Biochemist: The target's only tryptophan sits in a loop at the binding site, just past a run of prolines and histidines. The protein is a Cupin 2 conserved barrel domain protein from Pseudodesulfovibrio, and the binder is a nanobody, numbered sequentially along its chain.

The target sequence is MKVIRYTDVDPVELKVAGPGVTGRVVIGKADDDVNFCMRVIELEPGAQIPPHAHPWEHQQFYHAGTGYVVRDGEKLPLGPGSVVYVAPDEVHHVVNTGDTPMVLVCLIPKGVPEI

The starting nanobody is QVQLVESVGGLVQPGDSLRLSCAASGPGYEYYIMAWFRQVPGKEREFVSHISYNGYTKYADSVEGRFTISRDSAKRTVYLQMNTLAPEDTAAYYCAATLYWDEYADEYEYFKSWGQGTLVTVSS

Predicted starting complex, target first:
Amino acid sequence: MKVIRYTDVDPVELKVAGPGVTGRVVIGKADDDVNFCMRVIELEPGAQIPPHAHPWEHQQFYHAGTGYVVRDGEKLPLGPGSVVYVAPDEVHHVVNTGDTPMVLVCLIPKGVPEI
Amino acid sequence: QVQLVESVGGLVQPGDSLRLSCAASGPGYEYYIMAWFRQVPGKEREFVSHISYNGYTKYADSVEGRFTISRDSAKRTVYLQMNTLAPEDTAAYYCAATLYWDEYADEYEYFKSWGQGTLVTVSS
């Protein structure tokens, strides 16, 4: 059994997003043969995860902050308690519009790039 | 959907240089990964190079050190500078665009927007 604070894991810059967006792999391939990788992603105020796609899904829970996700050109509001499912191959775009960090839990399948 | 138009290619001698350009139009250009592929008749299209919206580049081993990809976001144009050209570089060159993560942006199946192609011939 692993019990940690997510802040015990050092953050790494999310390559696709660039400055102001970090990820922490809190549960992943280093924790035996898990079925899912759990990441904690943090966007600084004004940062974004730009429009992109890949052949795997996301399951996301938004812990803190405010912003929006873009679906088919429509901005959908995000805040604490927001849940987002992103299908494989679906283009997704997230923006932090608030004055505080946006923090989300992001699940991805095992066997794909964790960061 | 982004639309792509390549410059006119050419006939050059071994050792020469040539620069291709690709003009992009349409919504969402600023986030696309722009790429060059090439195709020799009777063979599959092969990856040459790509450049991400934030300037990150990748090259096929066969062209690394000789070719340089660059991007002018203000002009909505991607360039391929081809130096030290050899007969094996003779091909139809295609400009392409994708929103797929850059690991998939060297696989032609993940590109949905393509130019019509331009012929580059390197002769002896």
């Amino acid at each position: 059994m692993k019990v940690i604070r997510y802040t015990d894991v050092d953050p790494v810059e999310l390559k696709v997003a660039g400055p102001g967006v970090t990820g922490r792999v809190v549960i992943g391939k280093a924790d035996d043969d898990v079925n899912f990788c759990m990441r904690v992603i943090e966007l600084e105020p004004g940062a974004q995860i730009p429009p992109h796609a890949h052949p795997w899904e996301h399951q996301q829970f938004y812990h803190a902050g405010t912003g929006y996700v873009v679906r088919d050109g429509e901005k959908l509001p995000l805040g604490p308690g927001s849940v987002v499912y992103v299908a494989p191959d679906e283009v997704h775009h997230v923006v932090n519009t608030g004055d505080t960090p946006m923090v989300l839990v992001c699940l991805i399948p095992k066997g794909v790039p964790e960061i | 959907q982004v639309q792509l138009v390549e410059s006119v290619g050419g006939l050059v001698q071994p050792g020469d240089s040539l620069r291709l350009s690709c003009a992009a139009s349409g919504p969402g250009y600023e986030y696309y990964i722009m790429a060059w592929f090439r195709q020799v008749p009777g063979k599959e299209r092969e990856f040459v190079s790509h450049i991400s919206y934030n300037g990150y580049t990748k090259y096929a081993d066969s062209v690394e050190g000789r070719f340089t990809i660059s991007r002018d976001s203000a002009k909505r144009t991607v360039y391929l500078q081809m130096n030290t050209l050899a007969p094996e570089d003779t091909a139809a060159y295609y400009c392409a665009a994708t929103l797929y993560w850059d690991e998939y942006a060297d696989e032609y199946e993940y590109f949905k927007s393509w130019g019509q192609g331009t012929l580059v011939t390197v002769s002896s």

What kind of evidence do we have?

Structural biologist: Every structure and outcome here is computed, with each modelled complex judged at its interface, and none is measured.

Biochemist: The first mutant is Tyr100Pro, in the binder's CDR3. What does the tyrosine touch?

Structural biologist: It rests against the target's Ala53, His54 and Asp89, and hydrogen-bonds to that aspartate. With proline, predicted affinity falls sharply, and the nanobody cannot be placed reliably. Proline removes both the aromatic ring and the hydroxyl, and it may also distort the loop.

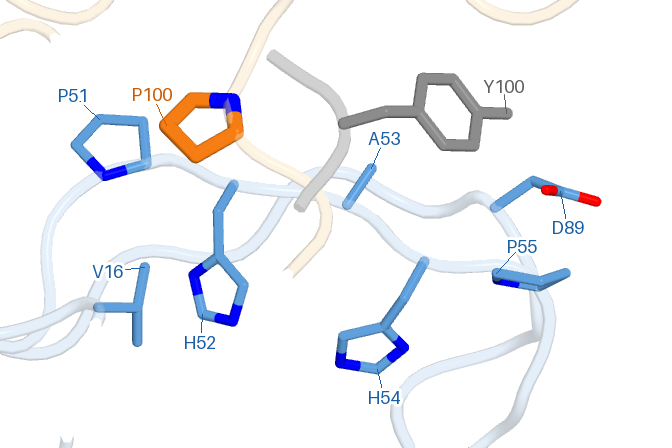
Tyr100Pro laid onto the earlier pose, with the old side chain gray, the new one orange and target residues, including Ala53, His54 and Asp89, blue. Each close-up shows one of several predicted models, with close polar atoms joined by dashes; the text counts only contacts that most of the models share.

Biochemist: What about Tyr100Arg, at that same position beside the target's Asp89?

Structural biologist: Predicted affinity falls, and the binding mode is uncertain. Arginine could in principle form a salt bridge with the aspartate, but that possibility apparently does not make up for losing the ring.

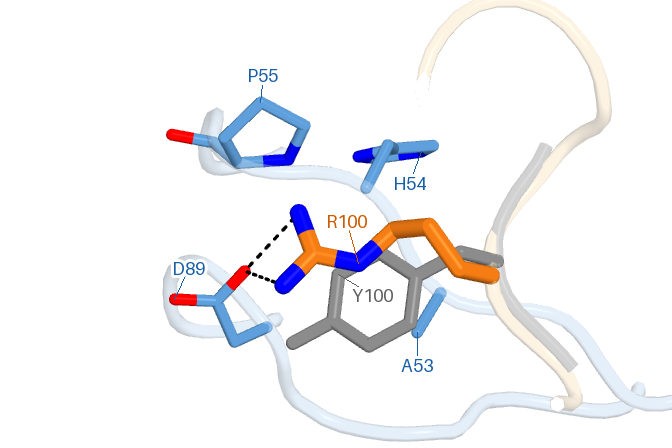
Tyr100Arg with the target's Ala53, His54, Pro55 and Asp89.

Biochemist: And Gly28Asp, in CDR1?

Structural biologist: The glycine has no stable contact with the target, and the change leaves predicted affinity about the same. Aspartate makes none either, so the position seems to have room for a charged side chain. Glycine stays.

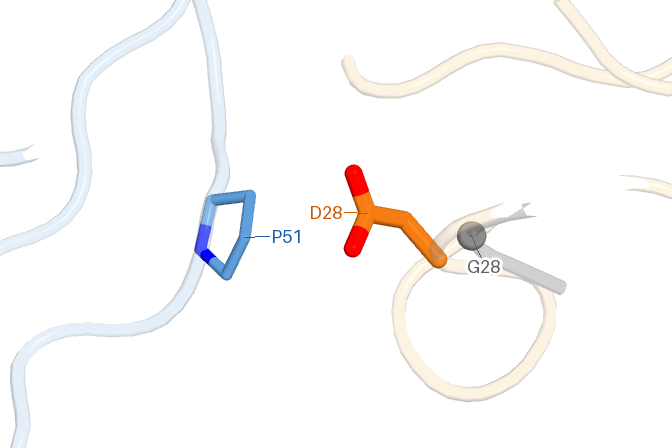
Gly28Asp with the target's Pro51.

Biochemist: How does Trp101Tyr fare, in CDR3?

Structural biologist: The tryptophan lies against the target's Val16 and His52, while its backbone hydrogen-bonds to the backbone of Ala53. Predicted affinity holds steady. Tyrosine loses His52 but keeps Val16 and the backbone bond, which suggests the larger ring system is dispensable. The change is not adopted.

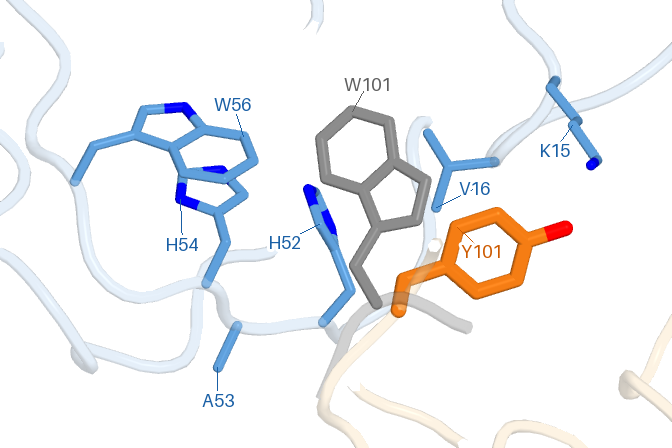
Trp101Tyr with target residues including Val16, His52 and Ala53.

Biochemist: Nearby in the same loop, what does Leu99Ala do?

Structural biologist: Leucine also pairs its backbone with the target's Ala53, and its side chain meets Val91. Predicted affinity falls steeply, and no dependable complex emerges. Alanine could still make the backbone bond, so the likely cost is the lost hydrophobic bulk against the valine.

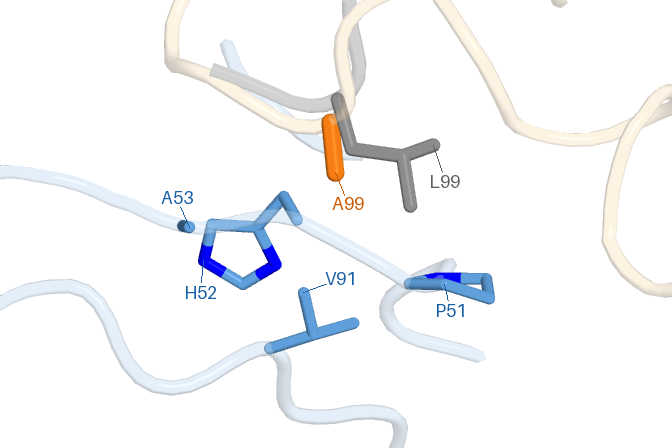
Leu99Ala with the target's Pro51, His52, Ala53 and Val91.

Biochemist: In CDR2, what comes of Tyr53Phe?

Structural biologist: The binder's tyrosine sits on the target's Pro50 and hydrogen-bonds to the backbone of Val16. There is no real shift in predicted affinity. Phenylalanine keeps the proline contact without the hydrogen bond, so the hydroxyl appears to add little in this design. Tyrosine remains.

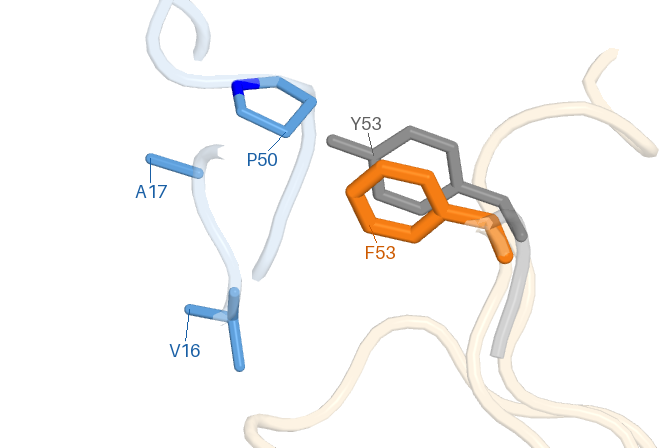
Tyr53Phe with the target's Val16, Ala17 and Pro50.

Biochemist: What happens with Tyr31Gln, in CDR1?

Structural biologist: This tyrosine covers the target's Pro50 and Pro51. The mutant brings a large fall in predicted affinity and has no trustworthy pose. Aromatic faces stack well on proline rings, and a flexible, polar glutamine is probably a poor substitute.

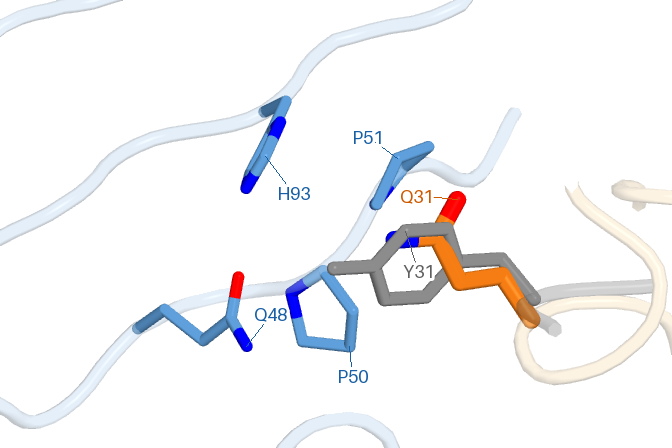
Tyr31Gln with the target's Gln48, Pro50, Pro51 and His93.

Biochemist: Then Asp106Glu, which lengthens a CDR3 side chain by one carbon?

Structural biologist: The aspartate makes no lasting contact with the target. Predicted affinity rises, making this the best design so far and the base for what follows. Glutamate makes no steady contact either, but the binder's Trp101 now also reaches the target's Ala17, Ile49 and Pro50. The effect may be indirect, through the way CDR3 settles.

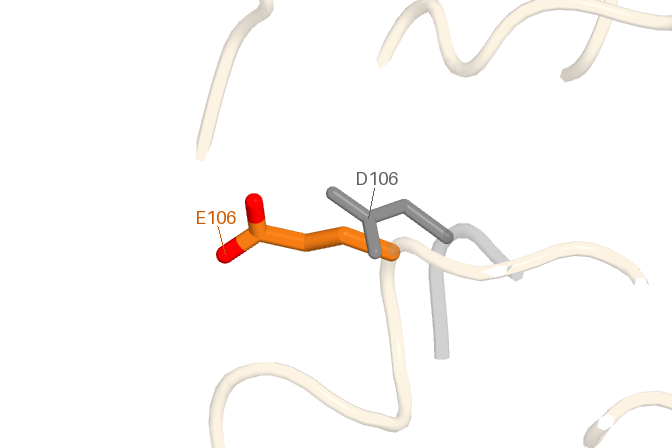
Asp106Glu, with no target residue close enough to be drawn.

Biochemist: With Glu106 in place, how does Asn54Asp do in CDR2?

Structural biologist: The asparagine hydrogen-bonds to the target's backbone at Lys15 and Val16. Predicted affinity falls. Aspartate makes neither bond, and its binder neighbours let go too: Tyr53 loses Pro50 and a bond to the Ala17 backbone, while Tyr56 loses Lys15. The binder's Trp101 gains the target's Trp56 and Pro113, evidently without compensating. Asparagine's amide can donate hydrogen bonds to backbone carbonyls and a carboxylate cannot, which may explain the loosening.

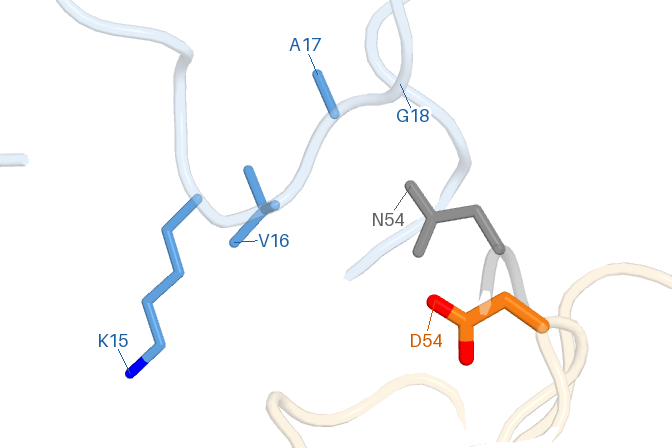
Asn54Asp with the target's Lys15, Val16, Ala17 and Gly18.

Biochemist: What of Phe111Ile, near the end of CDR3?

Structural biologist: The phenylalanine has no consistent contact with the target. Predicted affinity falls a long way, and the modelled docking becomes unreliable. Target contacts do not explain this, though the ring may support CDR3 from within the nanobody.

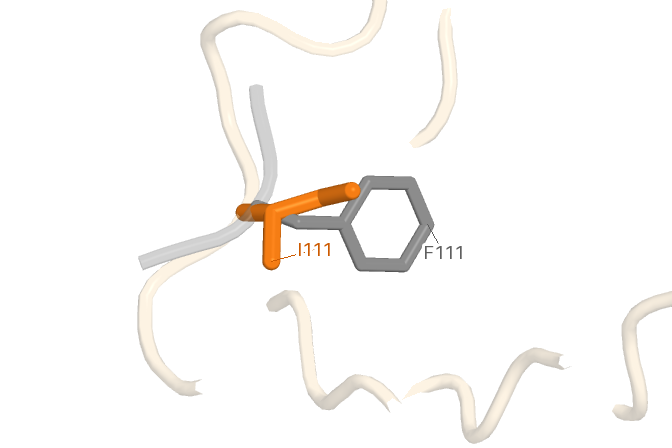
Tyr-free close-up of Phe111Ile laid onto the earlier pose, with no target residue close enough to be drawn.

Biochemist: Back in CDR1, what does Tyr31Phe give?

Structural biologist: The tyrosine still lies over the target's Pro50 and Pro51, and without its hydroxyl, predicted affinity is essentially unchanged. Phenylalanine covers both prolines, and the binder's Tyr53 picks up a bond to the target's Val16 backbone. The ring seems sufficient here, though the best design so far keeps tyrosine.

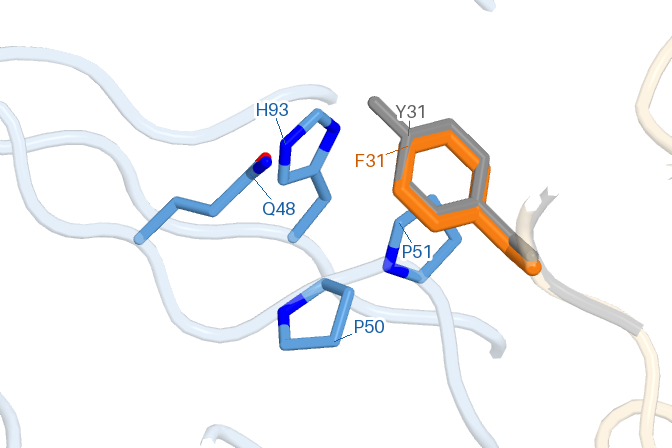
Tyr31Phe with the target's Gln48, Pro50, Pro51 and His93.

Biochemist: And Tyr31Leu, putting an aliphatic side chain over those two target prolines?

Structural biologist: Predicted affinity falls heavily, with no convincing placement of the nanobody. Since phenylalanine serves while leucine and glutamine do not, I infer that the prolines need a flat aromatic face, and hydrophobicity alone is not enough.

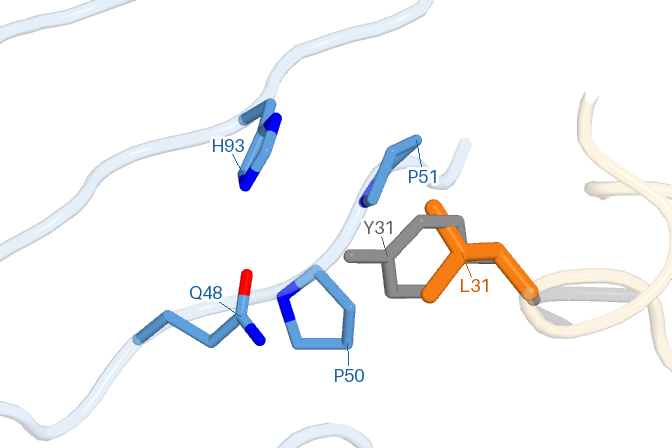
Tyr31Leu with the target's Gln48, Pro50, Pro51 and His93.

Biochemist: What does Tyr100Lys do in the current CDR3?

Structural biologist: In this design the tyrosine touches the target's Ala53, His54, Pro55 and Asp89, still hydrogen-bonding to the aspartate. Down goes predicted affinity, and by a wide margin. The pose is too uncertain to read contacts from, but as with arginine, a positive charge seems unable to replace a broad ring.

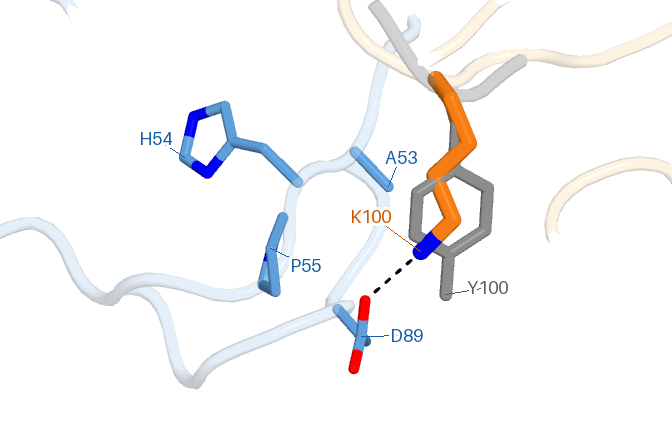
Tyr100Lys with the target's Ala53, His54, Pro55 and Asp89.

Biochemist: How about Tyr56Glu, in CDR2?

Structural biologist: The binder's tyrosine leans on the target's Lys15. Predicted affinity falls with this change. Glutamate forms no steady contact, despite the nearby positive charge, and the binder's Tyr53 and Asn54 lose their bonds to the target backbone from Lys15 to Ala17. Its Trp101 gains the target's His54 and Trp56. A ring lying along the lysine probably helps hold CDR2 against that loop.

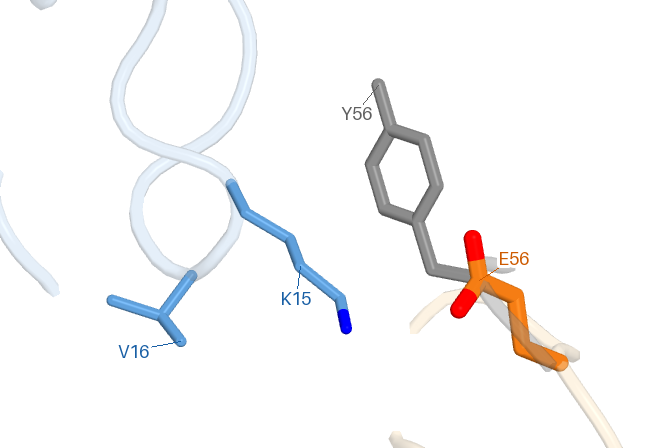
Tyr56Glu with the target's Lys15 and Val16.

Biochemist: And Tyr100Asn, replacing the ring that spans the target's Ala53 to Pro55 and bonds to Asp89?

Structural biologist: The fall in predicted affinity is large, and the complex is again poorly defined. Asparagine can hydrogen-bond, but it is probably too short to cover that surface and reach the aspartate. None of the replacements here is aromatic, so the roles of ring and hydroxyl remain unseparated.

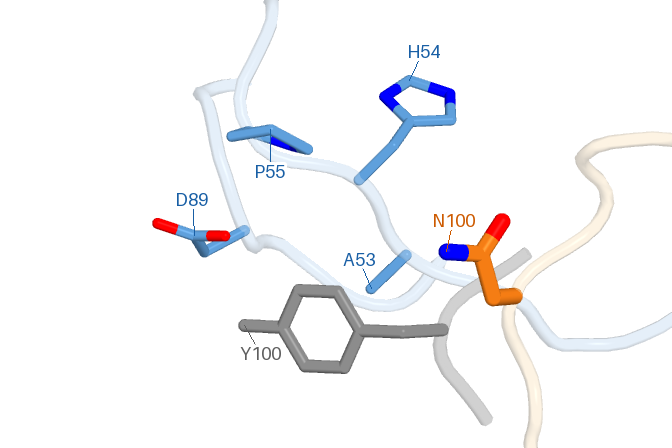
Tyr100Asn with the target's Ala53, His54, Pro55 and Asp89.

Biochemist: What about Trp101Val, one position along?

Structural biologist: The tryptophan now contacts the target's Val16, Ala17, Ile49, Pro50 and His52, and keeps its backbone bond to Ala53. Predicted affinity rises, so valine joins Glu106 in the best design so far. It retains only His52 and the backbone bond. Elsewhere, the binder's Tyr31 gains packing and a hydrogen bond with the target's Gln48, and its Tyr56 bonds to Glu13, while its Asn54 loses the bond to Val16. Tryptophan, tyrosine and valine all preserve the backbone pairing, which may be this position's main job. The smaller side chain perhaps lets the other loops settle more favorably.

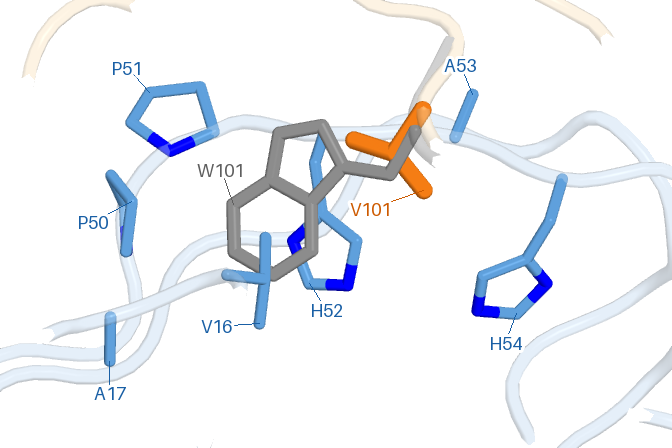
Trp101Val with target residues including Val16, Ala17, Pro50, His52 and Ala53.

Biochemist: On that background, what does Tyr29Glu do in CDR1?

Structural biologist: The tyrosine has no persistent contact with the target. With glutamate, predicted affinity rises, and the change is kept. The new residue has no steady contact either, but the binder's Tyr53 trades its bond to the target's Ala17 backbone for one to Gln48. That suggests a small repositioning, although the contacts do not show why it happens.

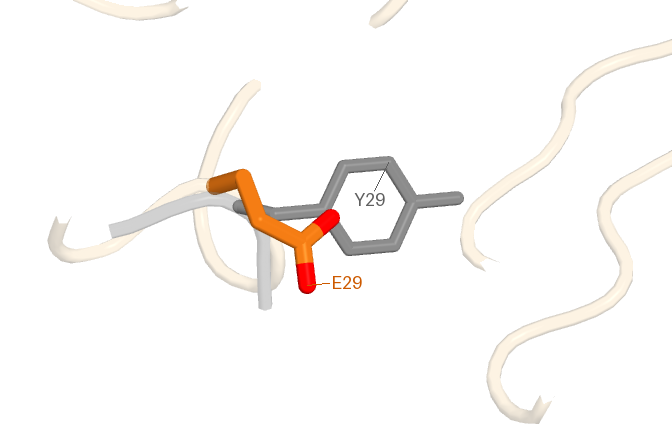
Tyr29Glu, with no target residue close enough to be drawn.

Biochemist: Which design comes out best overall?

Structural biologist: The one carrying Tyr29Glu, Trp101Val and Asp106Glu. Its predicted affinity is far above the starting nanobody's, and its modelled interface is moderately confident.

Its sequence is QVQLVESVGGLVQPGDSLRLSCAASGPGEEYYIMAWFRQVPGKEREFVSHISYNGYTKYADSVEGRFTISRDSAKRTVYLQMNTLAPEDTAAYYCAATLYVDEYAEEYEYFKSWGQGTLVTVSS

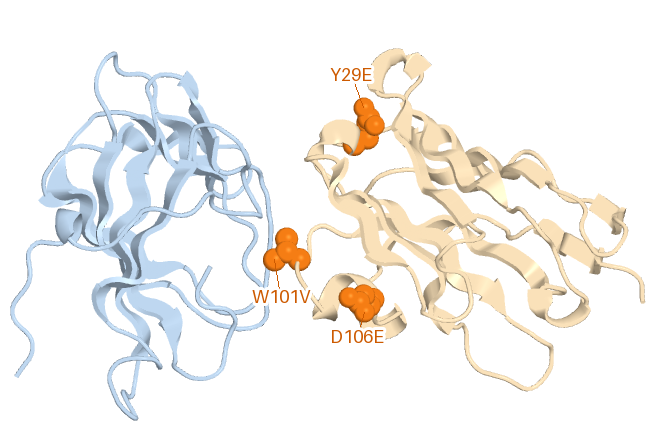
The whole final complex, with the target pale blue, the binder pale orange and the side chains that differ from the start as orange spheres.

Biochemist: So what does this target want from a binder?

Structural biologist: The predictions favor a CDR3 that pairs its backbone with the target's Ala53 through binder positions 99 and 101. Position 99 suits a substantial hydrophobic side chain such as leucine against Val91, position 100 a tyrosine spanning Ala53 to Pro55 and bonding to Asp89, and position 101 a compact valine by His52. The binder's Asp102 and Tyr104 also touch the target, at Pro113 and at Pro55 and Trp56 respectively, but neither is varied.

In the other loops, they favor an aromatic ring at binder position 31 over the target's Pro50 and Pro51, with tyrosine also able to bond to Gln48. Tyrosine or phenylalanine at 53 can cover Pro50, while asparagine at 54 and tyrosine at 56 engage Lys15. Away from direct contact, they favor glutamate at 29 and 106 and phenylalanine at 111.

They argue against shrinking the binder's Leu99, putting non-aromatic residues at 31 or 100, or placing carboxylates at 54 and 56. In these models, an opposite charge nearby is a poor reason to give up a well-seated ring.